# Nanobody mutations against UPF0235 protein EYP89_03980

The target is UPF0235 protein EYP89_03980 from an Omnitrophica bacterium, and the sequence used may represent just one domain.

Target sequence: MLMRMPKIIRVKVITRAKQNKVVEDKDFLKVYLNAPPQKGKANRRMIEILKEFFKLKKSQIEIIQGKFSSQKLIKINEID

The binder is a 115-residue nanobody.

Starting sequence: QVQLQESGGGLVQPGGSLRLSCAASGSISSIYFMGWYRQPPGKQREWVATILGKRRTRYADSVKGRFAISRDNAKNTVYLQMNDLKPEDTAVYYCNAFAGVRMSWGQGTQVTVSS

Predicted structure:
């Protein structure tokens, strides 16, 4: 079945970067943040960047593991 | 790897309609979502529409109410129905898919809206 849901993506967050960007790696997405390492701000900024990268709503992007870690599991929901 | 093949582009008069198709092959079970982008002459590529899951769709403001993205799972194909076409819609249209951790792109299909 094409586009089966839900999907889980491994993400690594890198703070204090020169620019915001998403880089595809072998098994995960690397999300570079031009933001301080404070976890609340970093997580909010990461979700904004992923929202724009995927062209999804923020409500569809959920941190299910690693809220306080640079390595996270992100769940993408259809919300149907 | 996912391979994407667009078709259905062409020349159409303002107010006309076209339906674009994007056939997916390869590792299609890894696809999370698919979408359409376009690149107007001399401009940067811009987002048009996204489909995720069965029916979750999103559109750029410039095409809302005129374009509809849909899918046919039996054919592993995503469509873009384009109605009430305007000269501003002239562009190369690209299909994309996010699969695994990678964005894959088709080769593009030209849509020209001209009198």
């Amino acid at each position: 079945m094409l586009m089966r849901m839900p999907k889980i993506i491994r993400v690594k967050v890198i703070t204090r970067a020169k620019q915001n960007k998403v880089v595809e790696d072998k098994d995960f997405l690397k999300v570079y943040l031009n933001a301080p390492p404070q976890k609340g701000k970093a997580n909010r900024r990461m979700i904004e960047i992923l929202k724009e990268f995927f062209k999804l709503k923020k409500s569809q992007i959920e941190i299910i593991q690693g809220k306080f870690s640079s390595q996270k599991l992100i769940k993408i929901n259809e919300i149907d | 790897q996912v391979q994407l093949q667009e078709s259905g582009g062409g020349l159409v008069q303002p107010g006309g309609s076209l339906r674009l198709s994007c056939a997916a092959s390869g590792s299609i079970s890894s696809i999370y979502f698919m979408g359409w982008y376009r690149q107007p002459p001399g401009k940067q590529r811009e987002w048009v529409a996204t489909i995720l899951g069965k029916r979750r769709t999103r559109y750029a403001d410039s095409v809302k109410g005129r374009f509809a993205i849909s899918r046919d799972n039996a054919k592993n194909t995503v469509y873009l129905q384009m109605n009430d076409l305007k000269p501003e819609d002239t562009a190369v249209y690209y299909c994309n898919a996010f699969a695994g951790v990678r964005m894959s792109w088709g080769q593009g299909t030209q849509v020209t809206v001209s009198s």

The starting site spans the target's N-terminal segment, strand residues Ile9, Glu24 and Leu29, helical Phe53 and Phe54, and loop residues including Lys55, Leu56 and Glu78. Numbering runs sequentially along each chain, without an antibody scheme.

All structures and binding effects here are computed, with no experimental measurements behind them. Each mutant is built on the baseline, the best design so far, and compared with it.

## Tyr32→Ile + Arg56→Gly

With Tyr32→Ile in CDR1 and Arg56→Gly in CDR2, the modelled interaction gets stronger. Ile32 keeps the tyrosine's contacts with target Lys7 and Ile9 and adds Ile76. Gly56 gives up packing and a hydrogen bond with target Glu78, but also removes a positive charge beside target Lys57. Better hydrophobic fit or less repulsion could explain the gain. Both mutations enter the baseline.

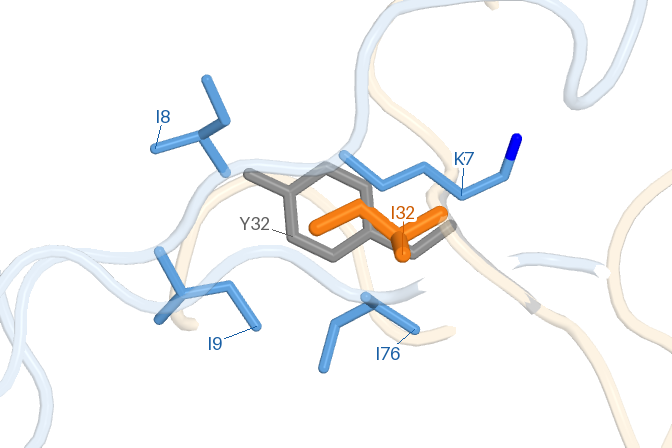
Tyr32→Ile beside target Lys7, Ile9 and Ile76, with the old side chain gray, the new one orange and target residues blue. Only one of the repeated predictions is pictured each time, with dashes for its possible hydrogen bonds; some don't hold up in repeat predictions, and the text doesn't count them.

## Gly56→Pro + Phe98→His

Gly56→Pro + Phe98→His is predicted to impair binding. In CDR3, Phe98 lies against target Ile9, Leu29 and Phe54, whereas the more polar histidine keeps only Phe54. Pro56 makes no lasting contact, and binder residues 54 and 55 lose their backbone hydrogen bonds to target Glu78, perhaps because proline constrains CDR2. New contacts elsewhere, including a salt bridge from binder Arg58 to target Glu52, apparently do not compensate.

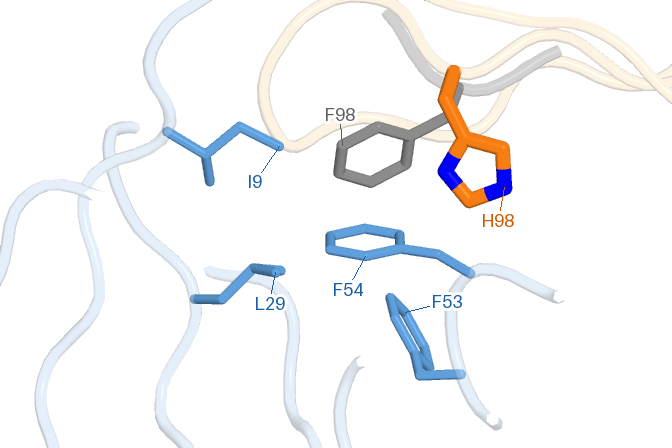
Phe98→His among target Ile9, Leu29, Phe53 and Phe54.

## Leu52→Thr + Gly53→His

The CDR2 mutant Leu52→Thr + Gly53→His is predicted to bind more weakly. Thr52 trades leucine's packing against target Leu56, Ile76 and Glu78 for a hydrogen bond to Glu78. His53 rests on target Met3 and Glu78, which glycine only grazes, while binder Arg55 loses its backbone bond to Glu78. The added contacts may be a poor exchange for leucine's nonpolar fit.

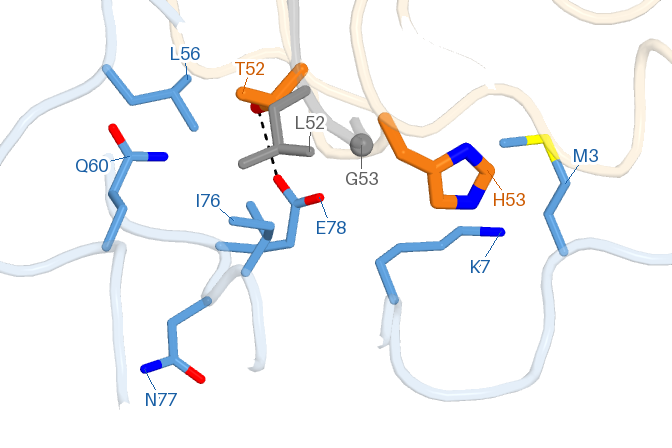
Leu52→Thr + Gly53→His near target Met3, Leu56, Ile76 and Glu78.

## Val101→Asn + Arg102→Leu

Val101→Asn + Arg102→Leu, both in CDR3, weakens the modelled interaction. Valine's packing on target Asp27, Phe28 and Leu29 gives way to a hydrogen bond with the Asp25 backbone, and position 102 stays marginal. The binder shifts, and its Ile32 leaves target Lys7 and Ile9. This suggests that the original CDR3 residues help hold the other loops in place.

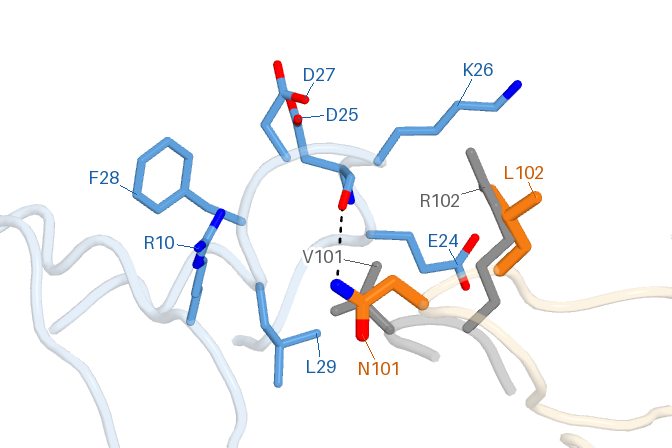
Val101→Asn + Arg102→Leu along target residues Glu24 to Leu29.

## Ile28→Val

Predicted binding is essentially unchanged by Ile28→Val. This CDR1 position sits at the rim, brushing target Leu2 before and Met1 afterward, so removing one carbon probably matters little. Binder Tyr37 picks up target Lys55 and binder Phe98 picks up Phe53, without evident benefit. The baseline keeps Ile28.

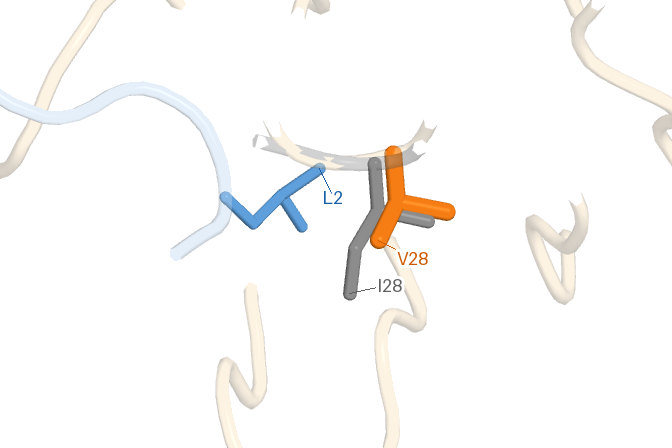
Ile28→Val next to target Leu2.

## Gly56→Ser

Gly56→Ser is predicted to improve binding. Where glycine hardly reaches target Glu78, serine packs against it and hydrogen-bonds to target Gln60. A small hydroxyl side chain plausibly suits this polar spot without restoring the positive charge near target Lys57. Binder Phe98 also gains target Phe53, although that contact accompanied no gain in the previous mutant. Ser56 is carried forward.

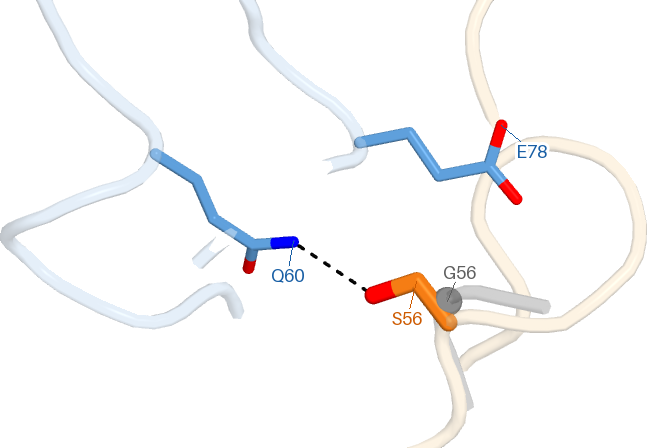
Gly56→Ser with target Gln60 and Glu78.

## Arg55→Lys + Met103→Trp

The modelled interaction strengthens with Arg55→Lys + Met103→Trp. In CDR2, lysine preserves both the charge and the backbone hydrogen bond to target Glu78. In CDR3, tryptophan loses methionine's backbone bond to target Glu24 but covers Phe54 as well as Phe53. Broader aromatic packing is a likely explanation, though neither mutation is tested alone. Both join the baseline.

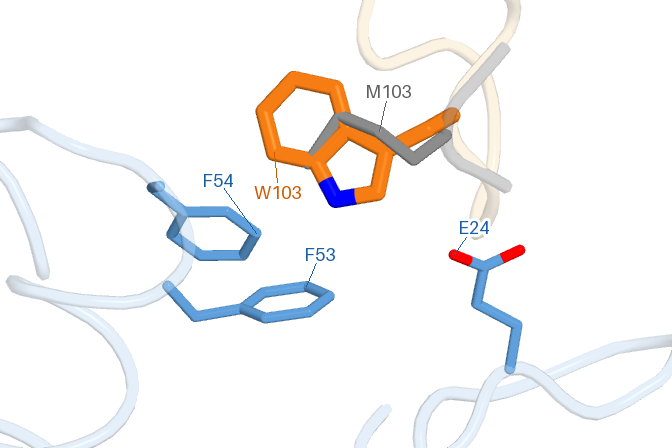
Met103→Trp beside target Glu24, Phe53 and Phe54.

## Phe33→Ile + Arg58→Phe

Phe33→Ile + Arg58→Phe is predicted to impair binding severely, and no reliable binding arrangement emerges. In the baseline, Phe33 of CDR1 packs against target Phe54 and Leu56. Arg58 of CDR2 lies along target Lys55, Leu56 and Lys57 and hydrogen-bonds to the Lys55 backbone, which a phenylalanine side chain cannot do. Either loss could be responsible.

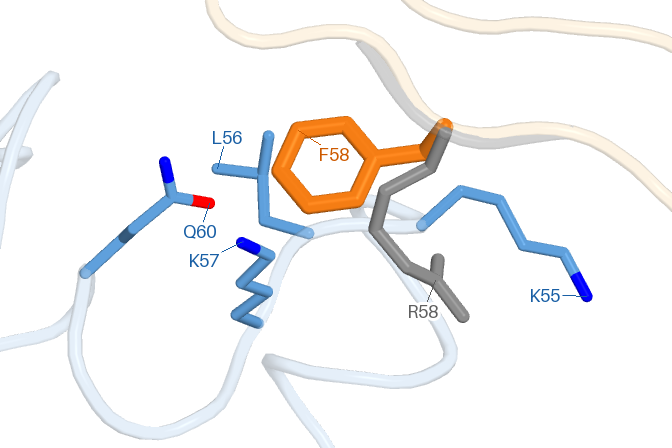
Arg58→Phe near target Lys55, Leu56 and Lys57, with the mutant superimposed on the earlier design's pose.

## Phe98→Ile

On its own, Phe98→Ile makes the modelled interaction much weaker. The baseline's ring bridges target Ile9, Leu29, Phe53 and Phe54, while the mutant cannot be placed with confidence. Because isoleucine is also nonpolar, hydrophobicity alone seems insufficient: this patch probably needs the reach and flat shape of phenylalanine.

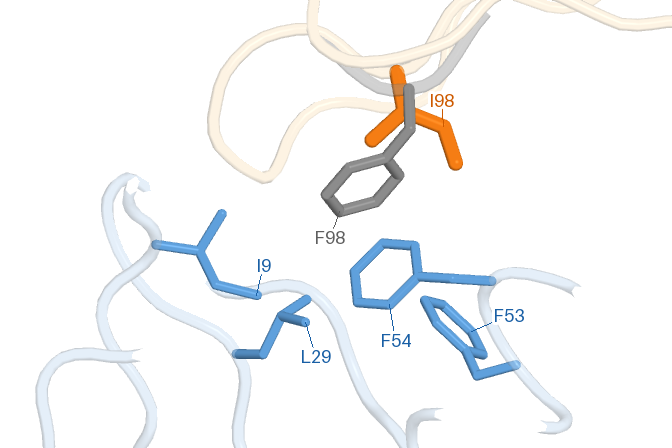
Phe98→Ile facing target Ile9, Leu29, Phe53 and Phe54.

## Phe98→Arg + Val101→Ala

The mutant Phe98→Arg + Val101→Ala is predicted to bind far more weakly, and its placement is uncertain. Arginine would bring a charge into the hydrophobic patch that Phe98 covers, while alanine shortens the side chain resting on target Asp27 and Phe28. Given the Phe98→Ile result, losing the ring may be explanation enough.

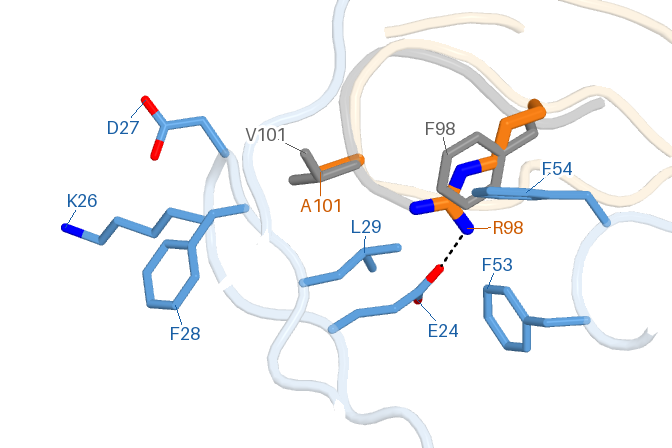
Phe98→Arg + Val101→Ala near target Asp27, Phe28, Leu29, Phe53 and Phe54.

## Phe33→Asn + Val101→Gly

Phe33→Asn + Val101→Gly sharply weakens the modelled interaction. The binder adopts a different pose, with Asn33 hydrogen-bonding to the backbone of target Ile8 and the Gly101 backbone bonding to target Glu24. The original side chains' packing on target Phe54, Leu56, Asp27 and Phe28 is gone. Those nonpolar contacts appear to be worth more than the new polar ones.

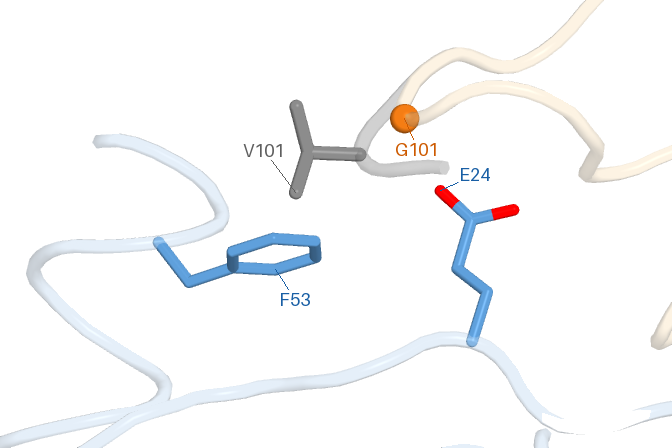
Val101→Gly near target Glu24 and Phe53, with the old binder superimposed on the new pose.

## Ile32→Phe + Arg58→Ser

A large loss of binding is predicted for Ile32→Phe + Arg58→Ser. Phe32 retains target Lys7 and Ile9 but exchanges Ile76 for Ile8. Ser58 still hydrogen-bonds to the target's Lys55 backbone, yet no longer packs along Lys55, Leu56 and Lys57. Keeping that bond does not rescue the pair, hinting that arginine's length, isoleucine's shape or both matter.

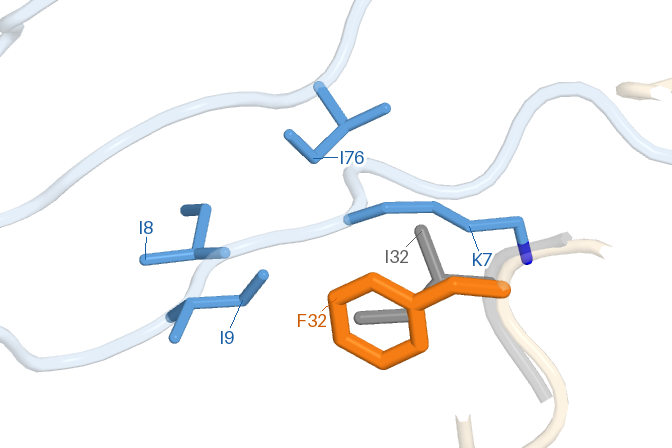
Ile32→Phe beside target Lys7, Ile8, Ile9 and Ile76.

## Leu52→Ile

With Leu52→Ile alone, the modelled interaction gets much weaker. Leucine nestles among target Leu56, Gln60, Ile76 and Glu78, but its isomer holds no consistent contact. The pose shifts, and binder Lys54 and Lys55 both lose their backbone bonds to target Glu78. Branching next to the backbone, a feature shared with the earlier threonine, may fit poorly here.

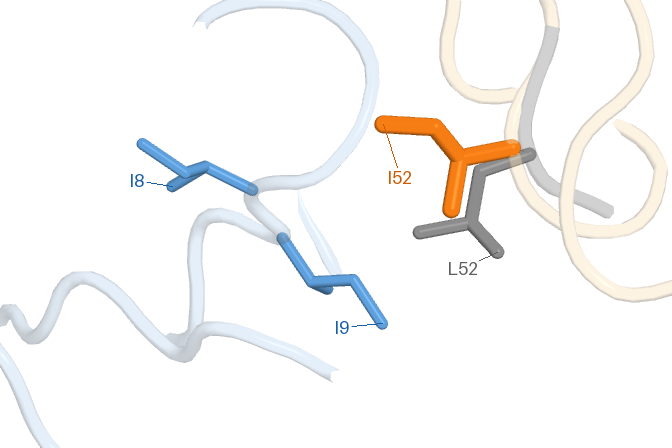
Leu52→Ile with target Ile8 and Ile9, the old binder overlaid on the new pose.

## Lys55→Asn + Phe98→Trp

Lys55→Asn + Phe98→Trp is predicted to impair binding. Asn55 maintains the backbone bond to target Glu78, and Trp98 keeps all of phenylalanine's partners while adding target Glu24. The contacts therefore do not explain the decline. The larger ring might fit less comfortably, or CDR2 might miss a positive charge near Glu78.

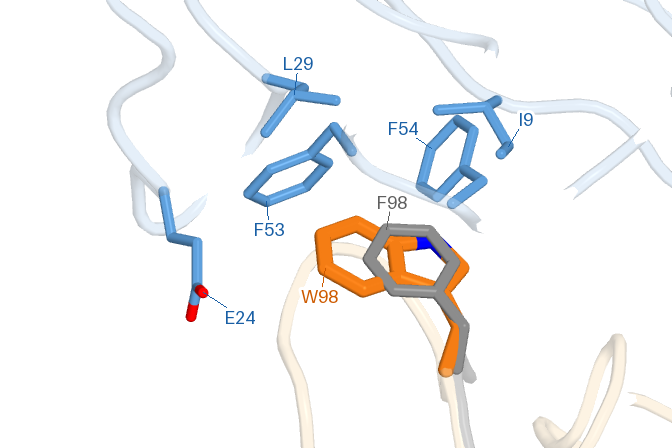
Phe98→Trp among target Ile9, Glu24, Leu29, Phe53 and Phe54.

## Ser30→Ala + Ile31→Phe

For the CDR1 pair Ser30→Ala + Ile31→Phe, predicted binding is far weaker, with no dependable pose. In the baseline, Ser30 has no stable contact and Ile31 hydrogen-bonds through its backbone to target Lys7. Phenylalanine could in principle make that bond too, so an indirect effect, such as crowding or an altered loop shape, is plausible.

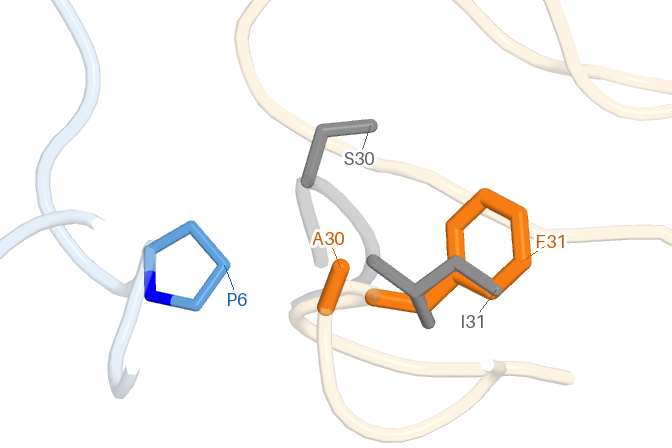
Ser30→Ala + Ile31→Phe near target Pro6.

## Ile32→Met + Phe98→Tyr

Ile32→Met + Phe98→Tyr greatly weakens the modelled interaction. Met32 stays on target Lys7 and Ile9 but misses Ile76. Tyr98 touches only target Phe54, giving up Ile9, Leu29 and Phe53. Its hydroxyl may be hard to accommodate in that nonpolar patch, although both positions lose packing and their effects cannot be separated.

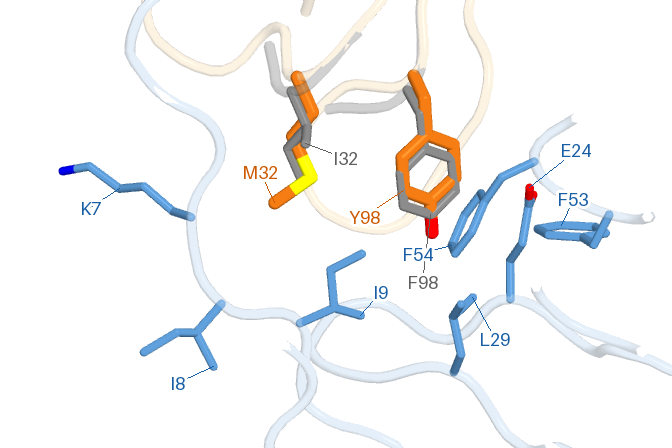
Ile32→Met + Phe98→Tyr with target Lys7, Ile9, Leu29, Phe53 and Phe54.

## Ile31→Arg

The single mutant Ile31→Arg is predicted to bind much more weakly. No trustworthy pose shows whether the backbone bond to target Lys7 survives. Like the earlier phenylalanine, arginine is larger than isoleucine and may disturb this part of CDR1. Its charge could also be unwelcome near target Arg4 and Lys7.

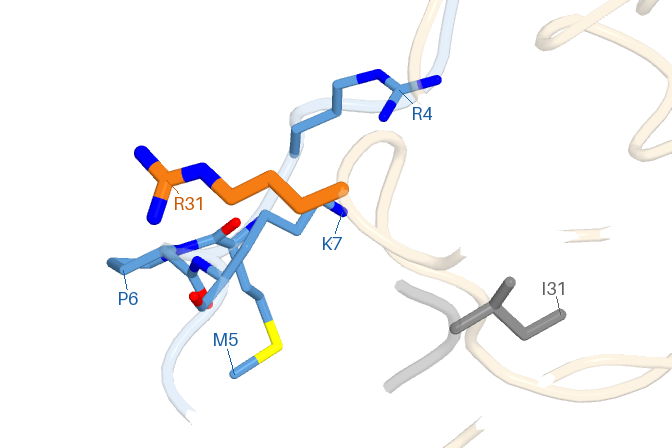
Ile31→Arg near target residues Arg4 to Lys7, with the mutant overlaid on the earlier design's pose.

## Lys55→Asp + Val101→Ile

The modelled interaction becomes far weaker with Lys55→Asp + Val101→Ile. Asp55 keeps the backbone bond to target Glu78, Ile101 adds target Leu29 to Asp27 and Phe28, and CDR1 gains packing on target Leu2 and Met3. None of this accounts for the loss. Repulsion between the new aspartate and Glu78 is one possible cause.

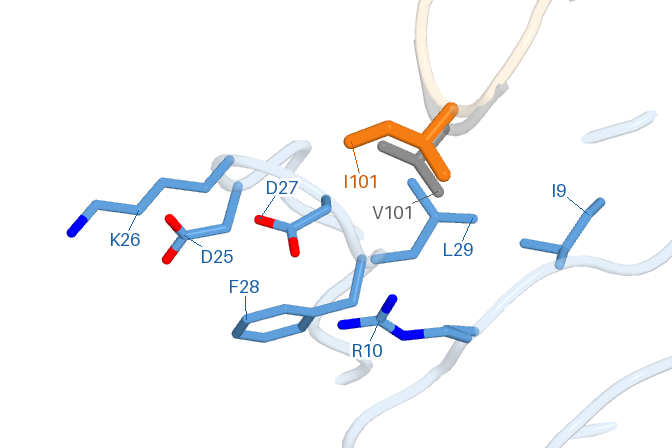
Val101→Ile beside target Asp27, Phe28 and Leu29.

## Ser29→Lys + Val101→Ile

Ser29→Lys + Val101→Ile is predicted to weaken binding. In CDR1, serine has no regular partner and lysine merely skims target Lys7. Ile101 here keeps target Phe28 but loses Asp27, while binder Arg102 gains a salt bridge to target Glu24. Both Ile101 mutants fall short, so valine may fit better, but each carries a second mutation.

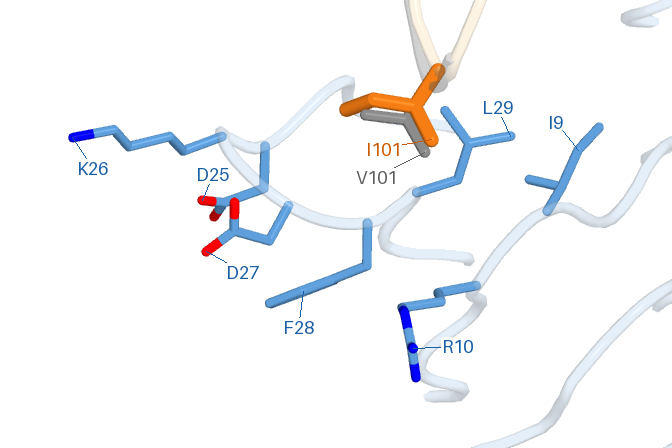
Val101→Ile alongside target residues Asp25 to Leu29.

## The final design

The best design carries Tyr32→Ile + Arg55→Lys + Arg56→Ser + Met103→Trp, with position 56 reached by way of glycine. It is predicted to bind far more tightly than the starting nanobody, and confidence in its modelled interface is moderate.

Final sequence: QVQLQESGGGLVQPGGSLRLSCAASGSISSIIFMGWYRQPPGKQREWVATILGKKSTRYADSVKGRFAISRDNAKNTVYLQMNDLKPEDTAVYYCNAFAGVRWSWGQGTQVTVSS

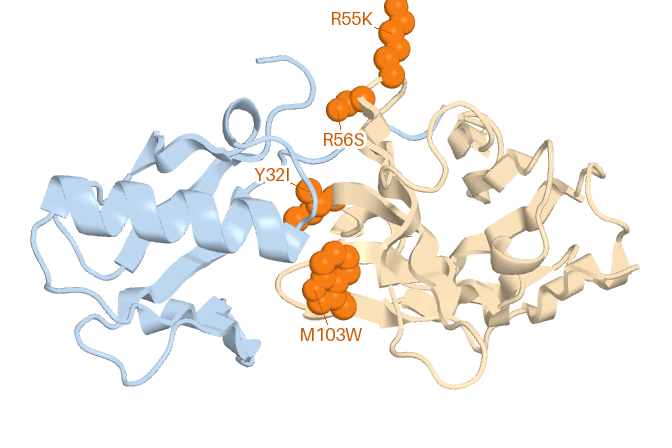
The final complex, with the target pale blue, the binder pale orange and side chains that differ from the start as orange spheres.

## What this target wants from a binder

The predictions favor close nonpolar packing over target Ile9, Leu29, Phe53, Phe54, Leu56 and Ile76. Single mutations give the clearest support to binder Phe98, Leu52 and Ile31, the last of which makes a backbone bond to target Lys7. Paired mutations point, less directly, to Ile32 reaching Ile76, aromatic side chains at 33 and 103 on the target's phenylalanines, and a compact Val101 against Phe28.

Around this core, the models favor a small polar Ser56 bonded to target Gln60, a long Arg58 along target Lys55 to Lys57, and a CDR2 backbone that bonds to Glu78, probably best with a positive side chain at binder position 55.

They argue against replacing Phe98, even with another aromatic residue, and against β-branching at 52, bulkier residues at 31 and, more tentatively, a negative charge at 55. Extra hydrogen bonds tend not to improve predicted binding when they come at the expense of hydrophobic packing.